Engineer: The target is the pyrin domain of zebrafish caspase a: HLQDALSNIGADNLRRFQSRLGDRKQEPRVRKSTIEKLKDEIDLVDLLVNTFTSDAVSVTVDILRGIKCNAVAE

The starting binder is this antibody Fv: VH: EVQLVQSGAEVKKPGSSVKVSCKASGYTFRFDIISWVRQAPGQGLEWMGEILRKTSSAYYAQKFQGRVTITADESTSTAYMELSSLRSEDTAVYYCARDNLALGAFDYWGQGTLVTVSS VL: NFMLTQPHSVSESPGKTVTISCTRSSGSIGDSDVQWYQQRPGSAPTTVIYRNSNRYSGVPDRFSGSIDSSSNSASLTISGLKTEDEADYYCQSQDRSLDDEVFGGGTKLTVL

In silico complex, binder last:
């Protein structure tokens, strides 16, 4: 599940994940201010689901691969 | 159906404060952002700030930093905007609007609240 | 931070085409998506275009949006003008450095 995946990448990689999420050019895009309002991984999962809807898993996998967390992307 | 219902019009004196409410209904939410936008008579739209209701975390436009406070009460599905140290140029219609994260747009707006600041 | 500049007013006859411009003062128009809102007198704004060129649900296909990097601007184009299109139109984009929402000054469309 998305929450388990994001809990396992560690604080540095979570920060990289959030930075890459905010820098995406492909629609839909997430504002950096929205990311800064999040308090934990549960909020991040909620953001991903509400923004990307059915694509939430594929977008998460794409970002994880971009920050070199390929084992977790699986 | 999604509705944002705002409190009624207010007349205020300079130097006082106003607090406008915005009650959301018609959708299941754990994660929504409410923005506040004002419009002076005959003028354009001006963004004031926003709040993520789940965390009560707010962000304010630079122009209003220090004068505006945006809060939320999750138990009543209501957001509030309070503007202090009112001046005559704060006379405007104040809107709340939902930020639809999937669209990146304000998809539902409240009906607006006229705040008139006069002596 | 930047401003979005729109013409104060535009007018055109029913059945014709009008284009409303929205010019970004600094940085690139492509740095953030552009939205367009319609506001009829006495009413709250409604969404017309989101993310540069996507029509909001229920918006007729005679409304279209685009961006142009060479003029650093966005455009709302309305073809086949109808009298019900008479309204104020606002472009909007995010200042990603400040995370502020920026609205253009608005354009009054008159259909004569």
């Amino acid at each position: 599940h998305l929450q388990d995946a994001l809990s396992n990448i560690g604080a540095d990689n979570l920060r990289r994940f959030q930075s890459r999420l905010g820098d995406r050019k492909q629609e839909p895009r997430v504002r950096k201010s929205t990311i800064e309002k999040l308090k934990d991984e549960i909020d991040l999962v909620d953001l991903l689901v509400n923004t990307f809807t059915s694509d939430a898993v594929s977008v998460t996998v794409d970002i994880l691969r971009g920050i070199k967390c390929n084992a977790v992307a699986e | 159906e999604v509705q944002l219902v705002q409190s009624g019009a207010e007349v205020k004196k300079p130097g006082s404060s106003v607090k406008v409410s915005c009650k959301a209904s018609g959708y299941t939410f754990r994660f929504d952002i409410i923005s506040w936008v004002r419009q002076a008579p005959g003028q354009g739209l001006e963004w004031m700030g926003e709040i993520l209701r789940k965390t009560s975390s707010a962000y304010y436009a630079q122009k209003f930093q220090g004068r505006v406070t945006i809060t939320a009460d999750e138990s009543t599905s209501t957001a509030y905007m309070e503007l202090s140290s009112l001046r005559s140029e704060d006379t405007a219609v104040y809107y709340c609007a939902r930020d639809n994260l999937a669209l990146g747009a304000f998809d539902y707006w409240g009906q607006g609240t006229l705040v008139t600041v006069s002596s | 931070n930047f401003m979005l500049t729109q013409p104060h007013s535009v007018s055109e006859s029913p059945g014709k085409t009008v284009t409303i411009s929205c010019t970004r003062s600094s940085g690139s128009i492509g740095d953030s998506d552009v939205q367009w809102y319609q506001q009829r007198p006495g009413s709250a704004p409604t969404t017309v275009i989101y993310r540069n060129s996507n029509r909001y649900s229920g918006v007729p296909d005679r409304f279209s949006g685009s961006i142009d990097s060479s003029s650093n601007s966005a455009s709302l184009t309305i073809s086949g003008l109808k009298t019900e299109d008479e309204a104020d139109y606002y472009c909007q984009s995010q200042d990603r450095s400040l995370d502020d929402e920026v609205f253009g000054g608005g354009t009054k469309l008159t259909v004569l």

What is the site like?

Analyst: It spans a loop carrying E27, R29 and R31, a stretch from K32 to K39 rich in lysine, and a helix presenting D43, D46, L47, N50 and T51. Unprefixed residues belong to the target; HC and LC mark the binder's heavy and light chains, each numbered sequentially. Structures and binding outcomes alike come from computer prediction, not laboratory measurement.

Engineer: How does the first trial go, with HC L101P and LC N54K?

Analyst: The starting design has no reliable pose, so the old contacts are unknown. The variant ranks lower and is not reliably placed either. Proline may restrict CDR-H3, but there are no contacts to support an explanation.

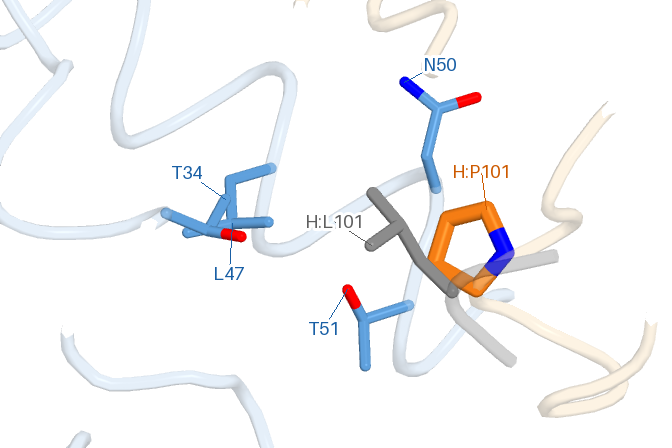
HC L101P, with the old side chain gray, the new one orange, and target T34, L47, N50 and T51 blue. Dashes in these pictures mark polar contacts in a single prediction; the text follows the consensus of the predictions, so the two can differ.

Engineer: What about HC T55K with LC N54E?

Analyst: These sit in CDR-H2 and CDR-L2, with no known partners. Adding the two charges lowers the ranking, and the pose stays uncertain.

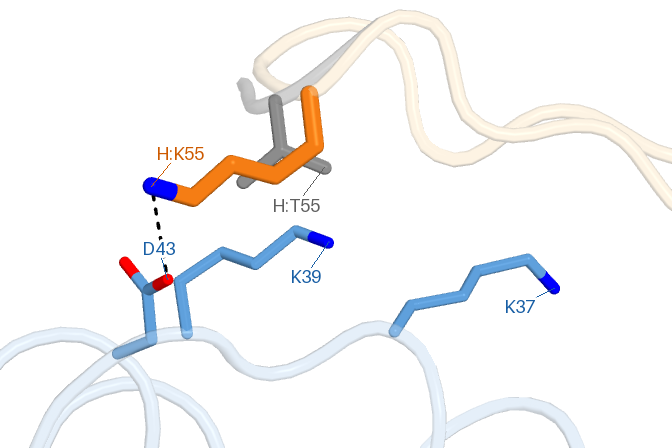
HC T55K with target K37, K39 and D43.

Engineer: And HC F31I with HC L101I?

Analyst: Both positions, in CDR-H1 and CDR-H3, stay hydrophobic. The design ranks about the same, still without a dependable pose, so the start remains the parent sequence.

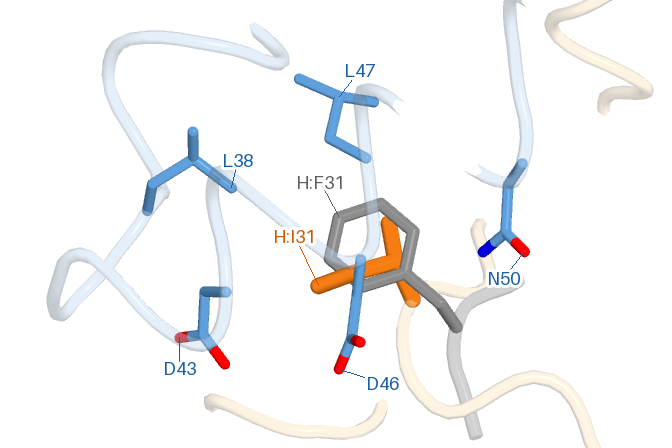
HC F31I with target L38, D43, D46, L47 and N50.

Engineer: Suppose HC T55K comes with HC A105I.

Analyst: That pairs the lysine with a bulkier CDR-H3 residue, again with no known contacts to lose. It ranks lower and remains unplaced. Both trials with HC K55 fall, though neither isolates it.

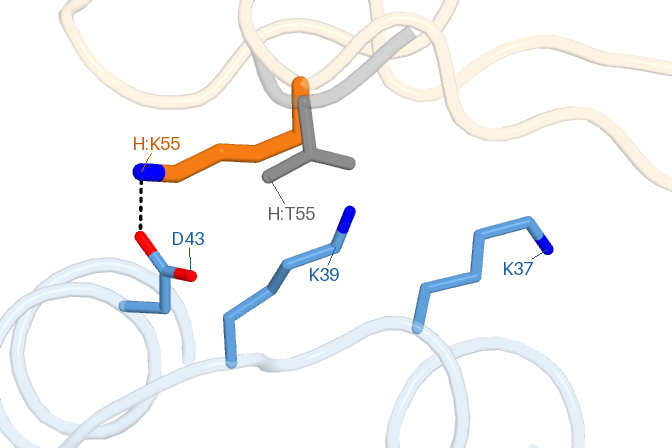
HC T55K beside target K37, K39 and D43.

Engineer: What do HC S57G, LC D33S and LC Q94E do?

Analyst: They alter CDR-H2, CDR-L1 and CDR-L3, where the old contacts are unresolved. This design ranks far higher and becomes the parent sequence. A confident pose appears, with LC E94 lying against R31 in a salt bridge, while LC S33 grazes E27 and HC G57 grazes K37. The new acid plausibly complements the arginine, and removing LC D33 may ease repulsion from E27, but the three changes share the credit.

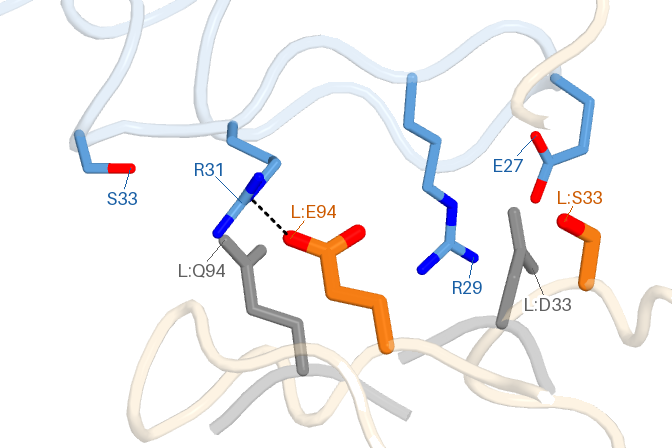
LC Q94E and LC D33S with target E27, R29, R31 and S33.

Engineer: From there, how do LC S32N and LC Y56P fare?

Analyst: LC S32 only brushes E27, and LC Y56 in CDR-L2 has no consistent partner. The ranking hardly moves, so neither is kept. LC N32 skims E27 and R29. The LC S33 backbone gains a hydrogen bond to E27 and HC F29 meets N50, perhaps offset by LC R96 approaching the similarly charged K25.

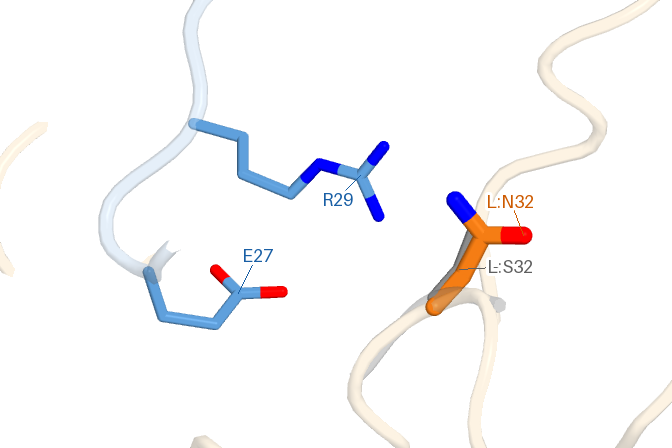
LC S32N with target E27 and R29.

Engineer: What about two tyrosines, HC F29Y and LC D99Y?

Analyst: HC F29 has no stable contact, while LC D99 rests on S33 and makes backbone-mediated hydrogen bonds with R31 and S33. The pair ranks lower. HC Y29 reaches N50 and LC Y99 lies against K32 and S33, but the hydrogen bond to S33 disappears. Added packing may not repay losing an acid beside this basic stretch.

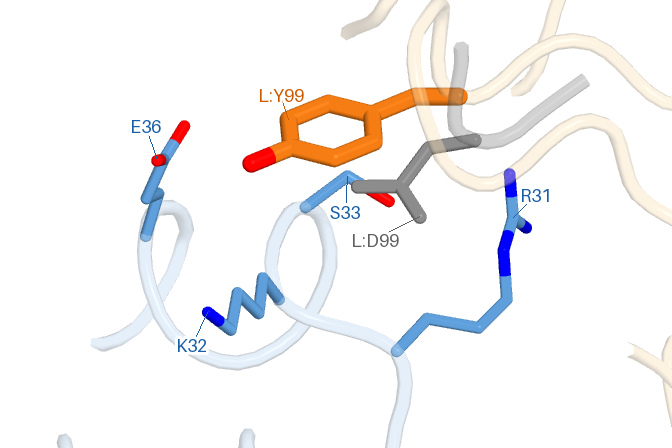
LC D99Y with target R31, K32, S33 and E36.

Engineer: And HC I33K with HC T55E?

Analyst: HC I33 in CDR-H1 lightly touches T34; HC T55 hydrogen-bonds to the K37 backbone and leans on K39. The result ranks far lower, and the pose becomes unreliable. Glutamate might seem suited to those lysines, but a short hydroxyl side chain may fit the backbone better than a long one of either charge. HC K33 could also be responsible.

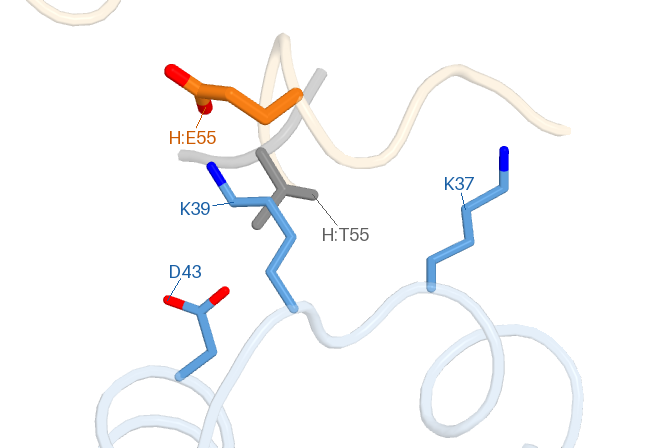
HC T55E with target K37, K39 and D43.

Engineer: How about HC K54R, HC A58Y and HC L101Q together?

Analyst: HC K54 forms salt bridges with D43 and D46, HC A58 grazes K37, and HC L101 sits against N50 and T51. This ranks level with the parent sequence, which stays. HC R54 bridges D40 and D43, HC Y58 still only grazes K37, and HC Q101 keeps T51. Either basic residue seems able to serve the acidic patch.

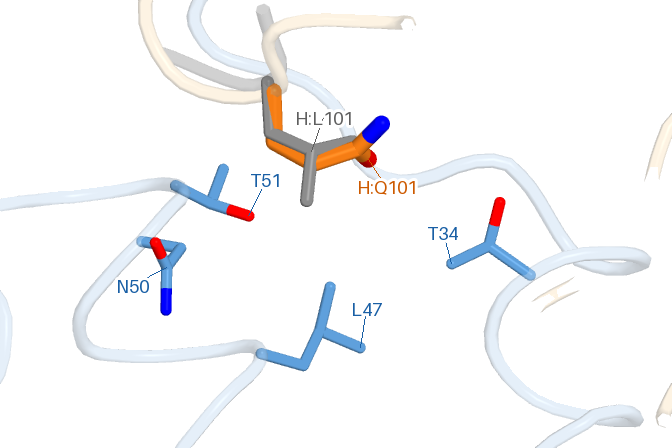
HC L101Q with target T34, L47, N50 and T51.

Engineer: What happens with HC T55F, HC A102S and LC D31E?

Analyst: HC T55 holds the K37 backbone, HC A102 shares a backbone-to-backbone hydrogen bond with N50, and the LC D31 backbone bonds to R29. The design ranks far lower, with no trustworthy pose. Phenylalanine lacks threonine's hydroxyl, a possible cause, although the other changes cannot be cleared.

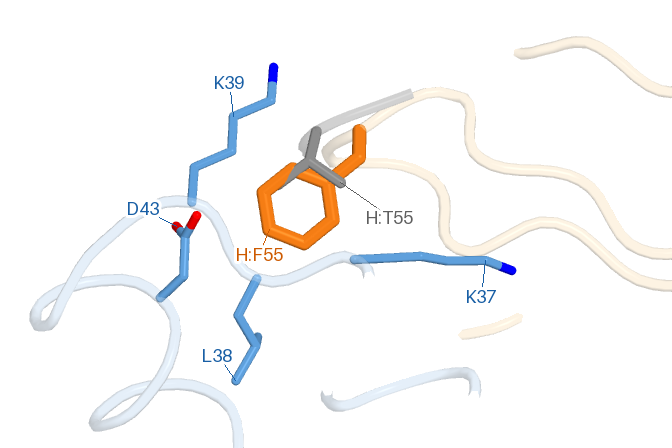
HC T55F with target K37, L38, K39 and D43.

Engineer: And HC F31N with LC S33Y?

Analyst: The HC F31 ring nestles among L38, D43, D46, L47 and N50, whereas LC S33 just reaches E27. This ranks far lower and cannot be placed with confidence. A small polar asparagine probably cannot cover the leucines as the ring does, and the tyrosine may crowd the target loop.

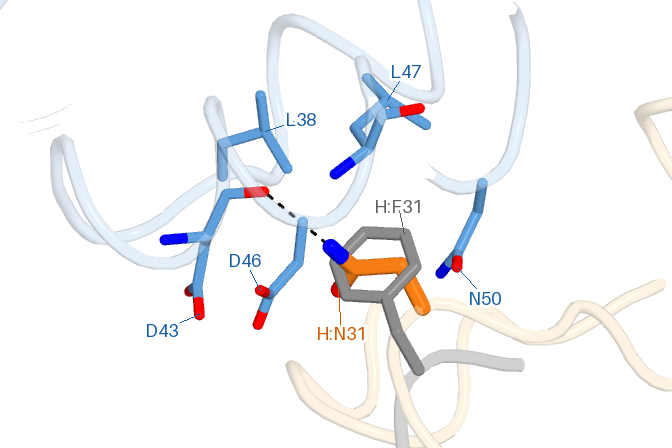
HC F31N with target L38, D43, D46, L47 and N50.

Engineer: What about swapping acids, HC E50D and LC D100E?

Analyst: HC E50 in CDR-H2 forms salt bridges with R31 and K37, and LC D100 skims R31. The pair ranks higher and is carried forward. HC D50 keeps both bridges, while LC E100 has no lasting contact. HC I33 now settles on T34, and LC D99 trades its backbone hydrogen bond to R31 for packing. The shorter HC acid may allow a closer fit, though its effect is not isolated.

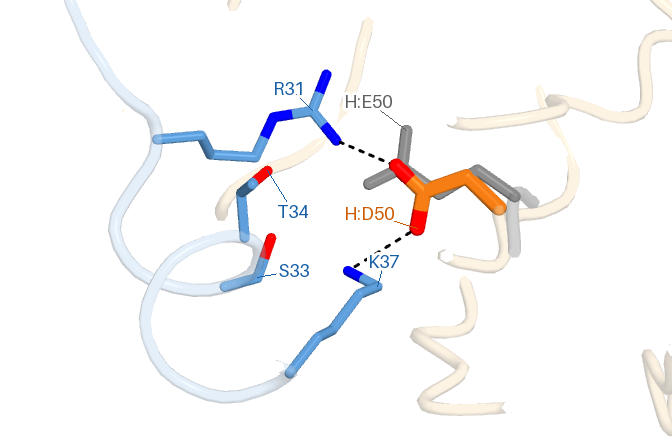
HC E50D with target R31, S33, T34 and K37.

Engineer: How do HC L52E, HC Y59Q and LC S32Q do?

Analyst: HC L52 lies against K37, HC Y59 rests on S33, and LC S32 brushes R29. The variant ranks far lower and loses its defined pose. The two CDR-H2 residues may supply nonpolar surface that the replacements lack; a lysine such as K37 has a hydrocarbon stem to cover as well as a charge.

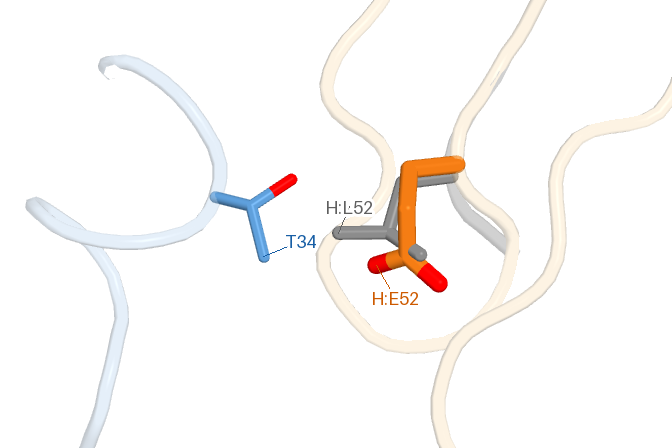
HC L52E with target T34, the old binder superimposed on the new pose.

Engineer: What if LC D31E and LC S32N are combined?

Analyst: LC D31 bonds to R29 through its backbone, and LC S32 is at the edge of that arginine. The ranking is essentially unchanged, so the parent sequence stays. LC E31 keeps the backbone bond, and hydrogen bonds appear from LC N32 to R29, LC S33 to E27 and LC R96 to the V30 backbone. Losing the salt bridge between LC E94 and R31 may cancel those gains.

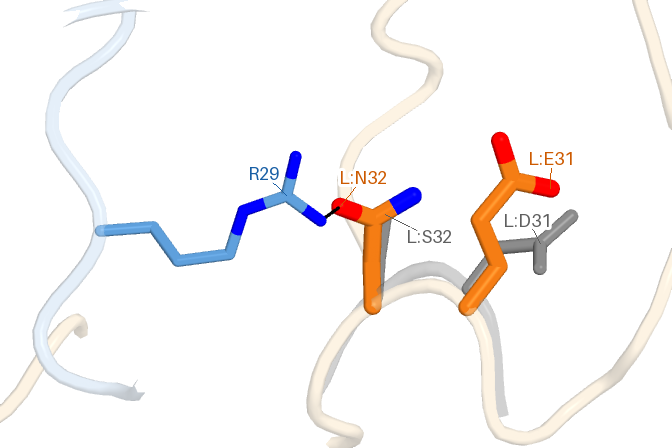
LC D31E and LC S32N with target R29.

Engineer: And those same changes, LC D31E and LC S32N, plus HC F29S?

Analyst: The LC residues start beside R29 as before, and HC F29 has no regular partner. This ranks slightly higher, and all three enter the parent sequence. LC E31 and LC N32 again bond to R29, LC R96 reaches the V30 backbone, and LC D99 regains its backbone bond to R31. Only HC S29 separates this from the previous trial, yet it makes no steady contact, so any small benefit is presumably indirect.

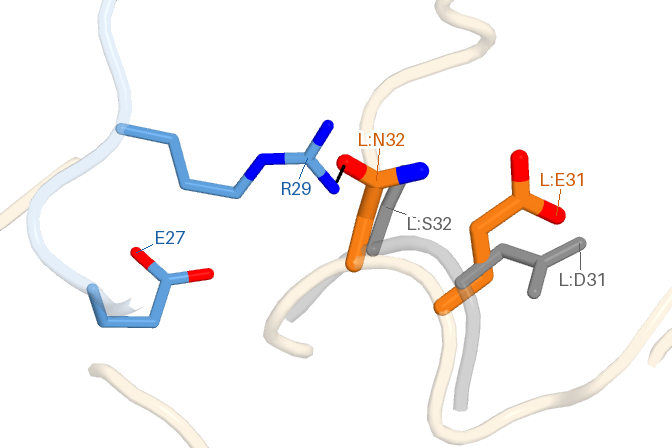
LC D31E and LC S32N with target E27 and R29.

Engineer: What comes of HC D50Y, LC R96Q and LC D99Y?

Analyst: HC D50 bridges R31 and K37. LC R96 bonds to the G22 and V30 backbones and lies against R29 despite their like charges, and LC D99 contacts R31 and S33. The trial ranks far lower, leaving no credible pose. Removing acids around R31 is a likely contributor, as is losing the arginine's hydrogen bonds.

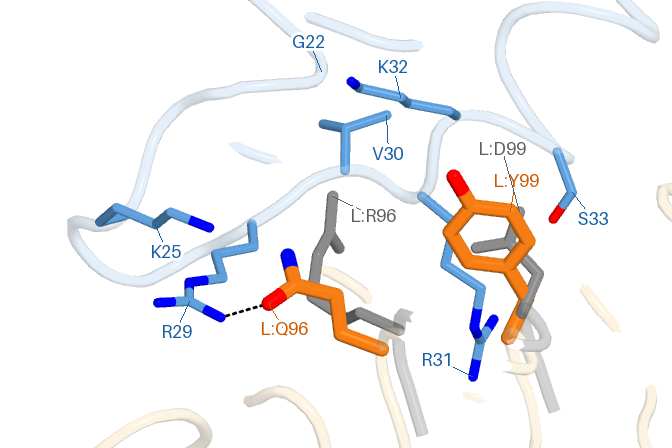
LC R96Q and LC D99Y with target G22, R29, V30, R31 and S33.

Engineer: And HC D32E with HC R53I?

Analyst: Neither old residue, in CDR-H1 or CDR-H2, touches the target consistently. The design ranks slightly higher and becomes the parent sequence. The new residues also lack steady contacts. HC K54 gains packing on D43 as HC F31 loses it, and HC I33 eases off T34. These shifts do not clearly explain the gain.

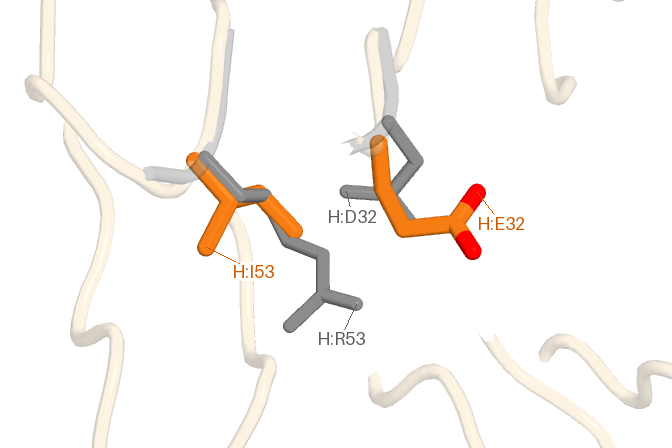
HC D32E and HC R53I, with no target residue near enough to draw.

Engineer: How about HC L52Y and HC G57W?

Analyst: HC L52 leans on K37, which HC G57 scarcely reaches. Together the changes rank lower. Both rings contact K37 and L38, with HC Y52 also hydrogen-bonding to D43 and HC W57 reaching K39. However, HC F31 loses L38, HC K54 loses its bridge to D46, and HC T55 loses K39. The added bulk seems to displace useful contacts.

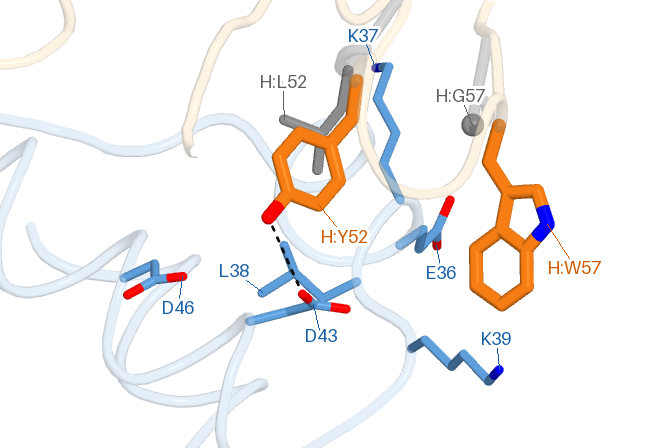
HC L52Y and HC G57W with target K37, L38, K39, D43 and D46.

Engineer: And HC L52W with HC Y59L?

Analyst: The old residues sit on K37 and S33, respectively. This one ranks far lower. HC W52 spreads across T34, K37, L38 and D43, and HC L59 retains S33, but packing is lost between HC F31 and L38, HC W47 and R31, and HC K54 and D43. Again a large ring at HC position 52 may disturb its neighbours, although neither trial tests it alone.

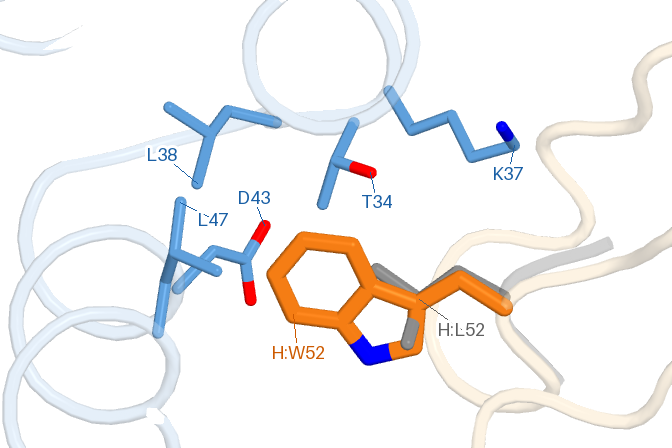
HC L52W with target T34, K37, L38, D43 and L47.

Engineer: Which design is best overall?

Analyst: The parent sequence carrying HC F29S, HC D32E, HC E50D, HC R53I and HC S57G, with LC D31E, LC S32N, LC D33S, LC Q94E and LC D100E. It ranks far higher than the start and has a confident predicted interface: VH: EVQLVQSGAEVKKPGSSVKVSCKASGYTSRFEIISWVRQAPGQGLEWMGDILIKTSGAYYAQKFQGRVTITADESTSTAYMELSSLRSEDTAVYYCARDNLALGAFDYWGQGTLVTVSS VL: NFMLTQPHSVSESPGKTVTISCTRSSGSIGENSVQWYQQRPGSAPTTVIYRNSNRYSGVPDRFSGSIDSSSNSASLTISGLKTEDEADYYCQSEDRSLDEEVFGGGTKLTVL

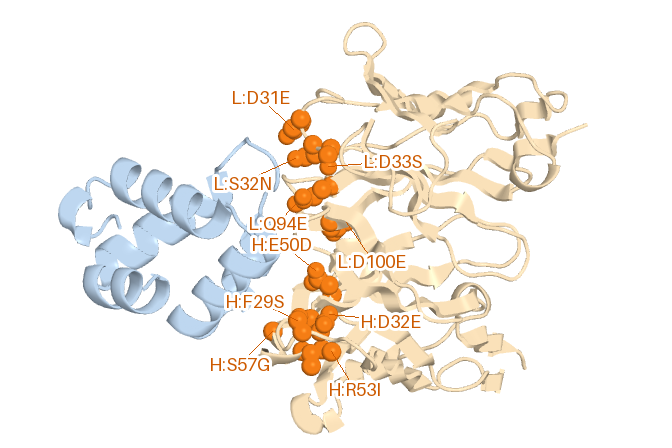
The final complex, target pale blue and binder pale orange, with side chains that differ from the start as orange spheres.

Engineer: So what does this target want from a binder?

Analyst: The predictions favor acids around R31: HC D50 bridges it and K37, LC E101 also bridges it, and LC E94 and LC D99 sit alongside, with framework HC W47 adding packing. The acidic patch at D43 and D46 suits a basic residue at HC position 54. The loop from E27 to V30 takes hydrogen bonds from CDR-L1 and LC R96.

They also favor an aromatic HC F31 over L38 and L47, a modest hydrophobic HC L52 against K37, and the small hydroxyl side chain of HC T55 at the K37 backbone. HC Y59 covers S33, and the seemingly more tolerant HC L101 covers N50 and T51.

Designs rank lower when they strip acids from around R31, make HC F31 polar, put charge or bulk at HC positions 52 or 55, or gain contacts by displacing established ones. Because the changes come in groups, these preferences remain inferences about predicted binding.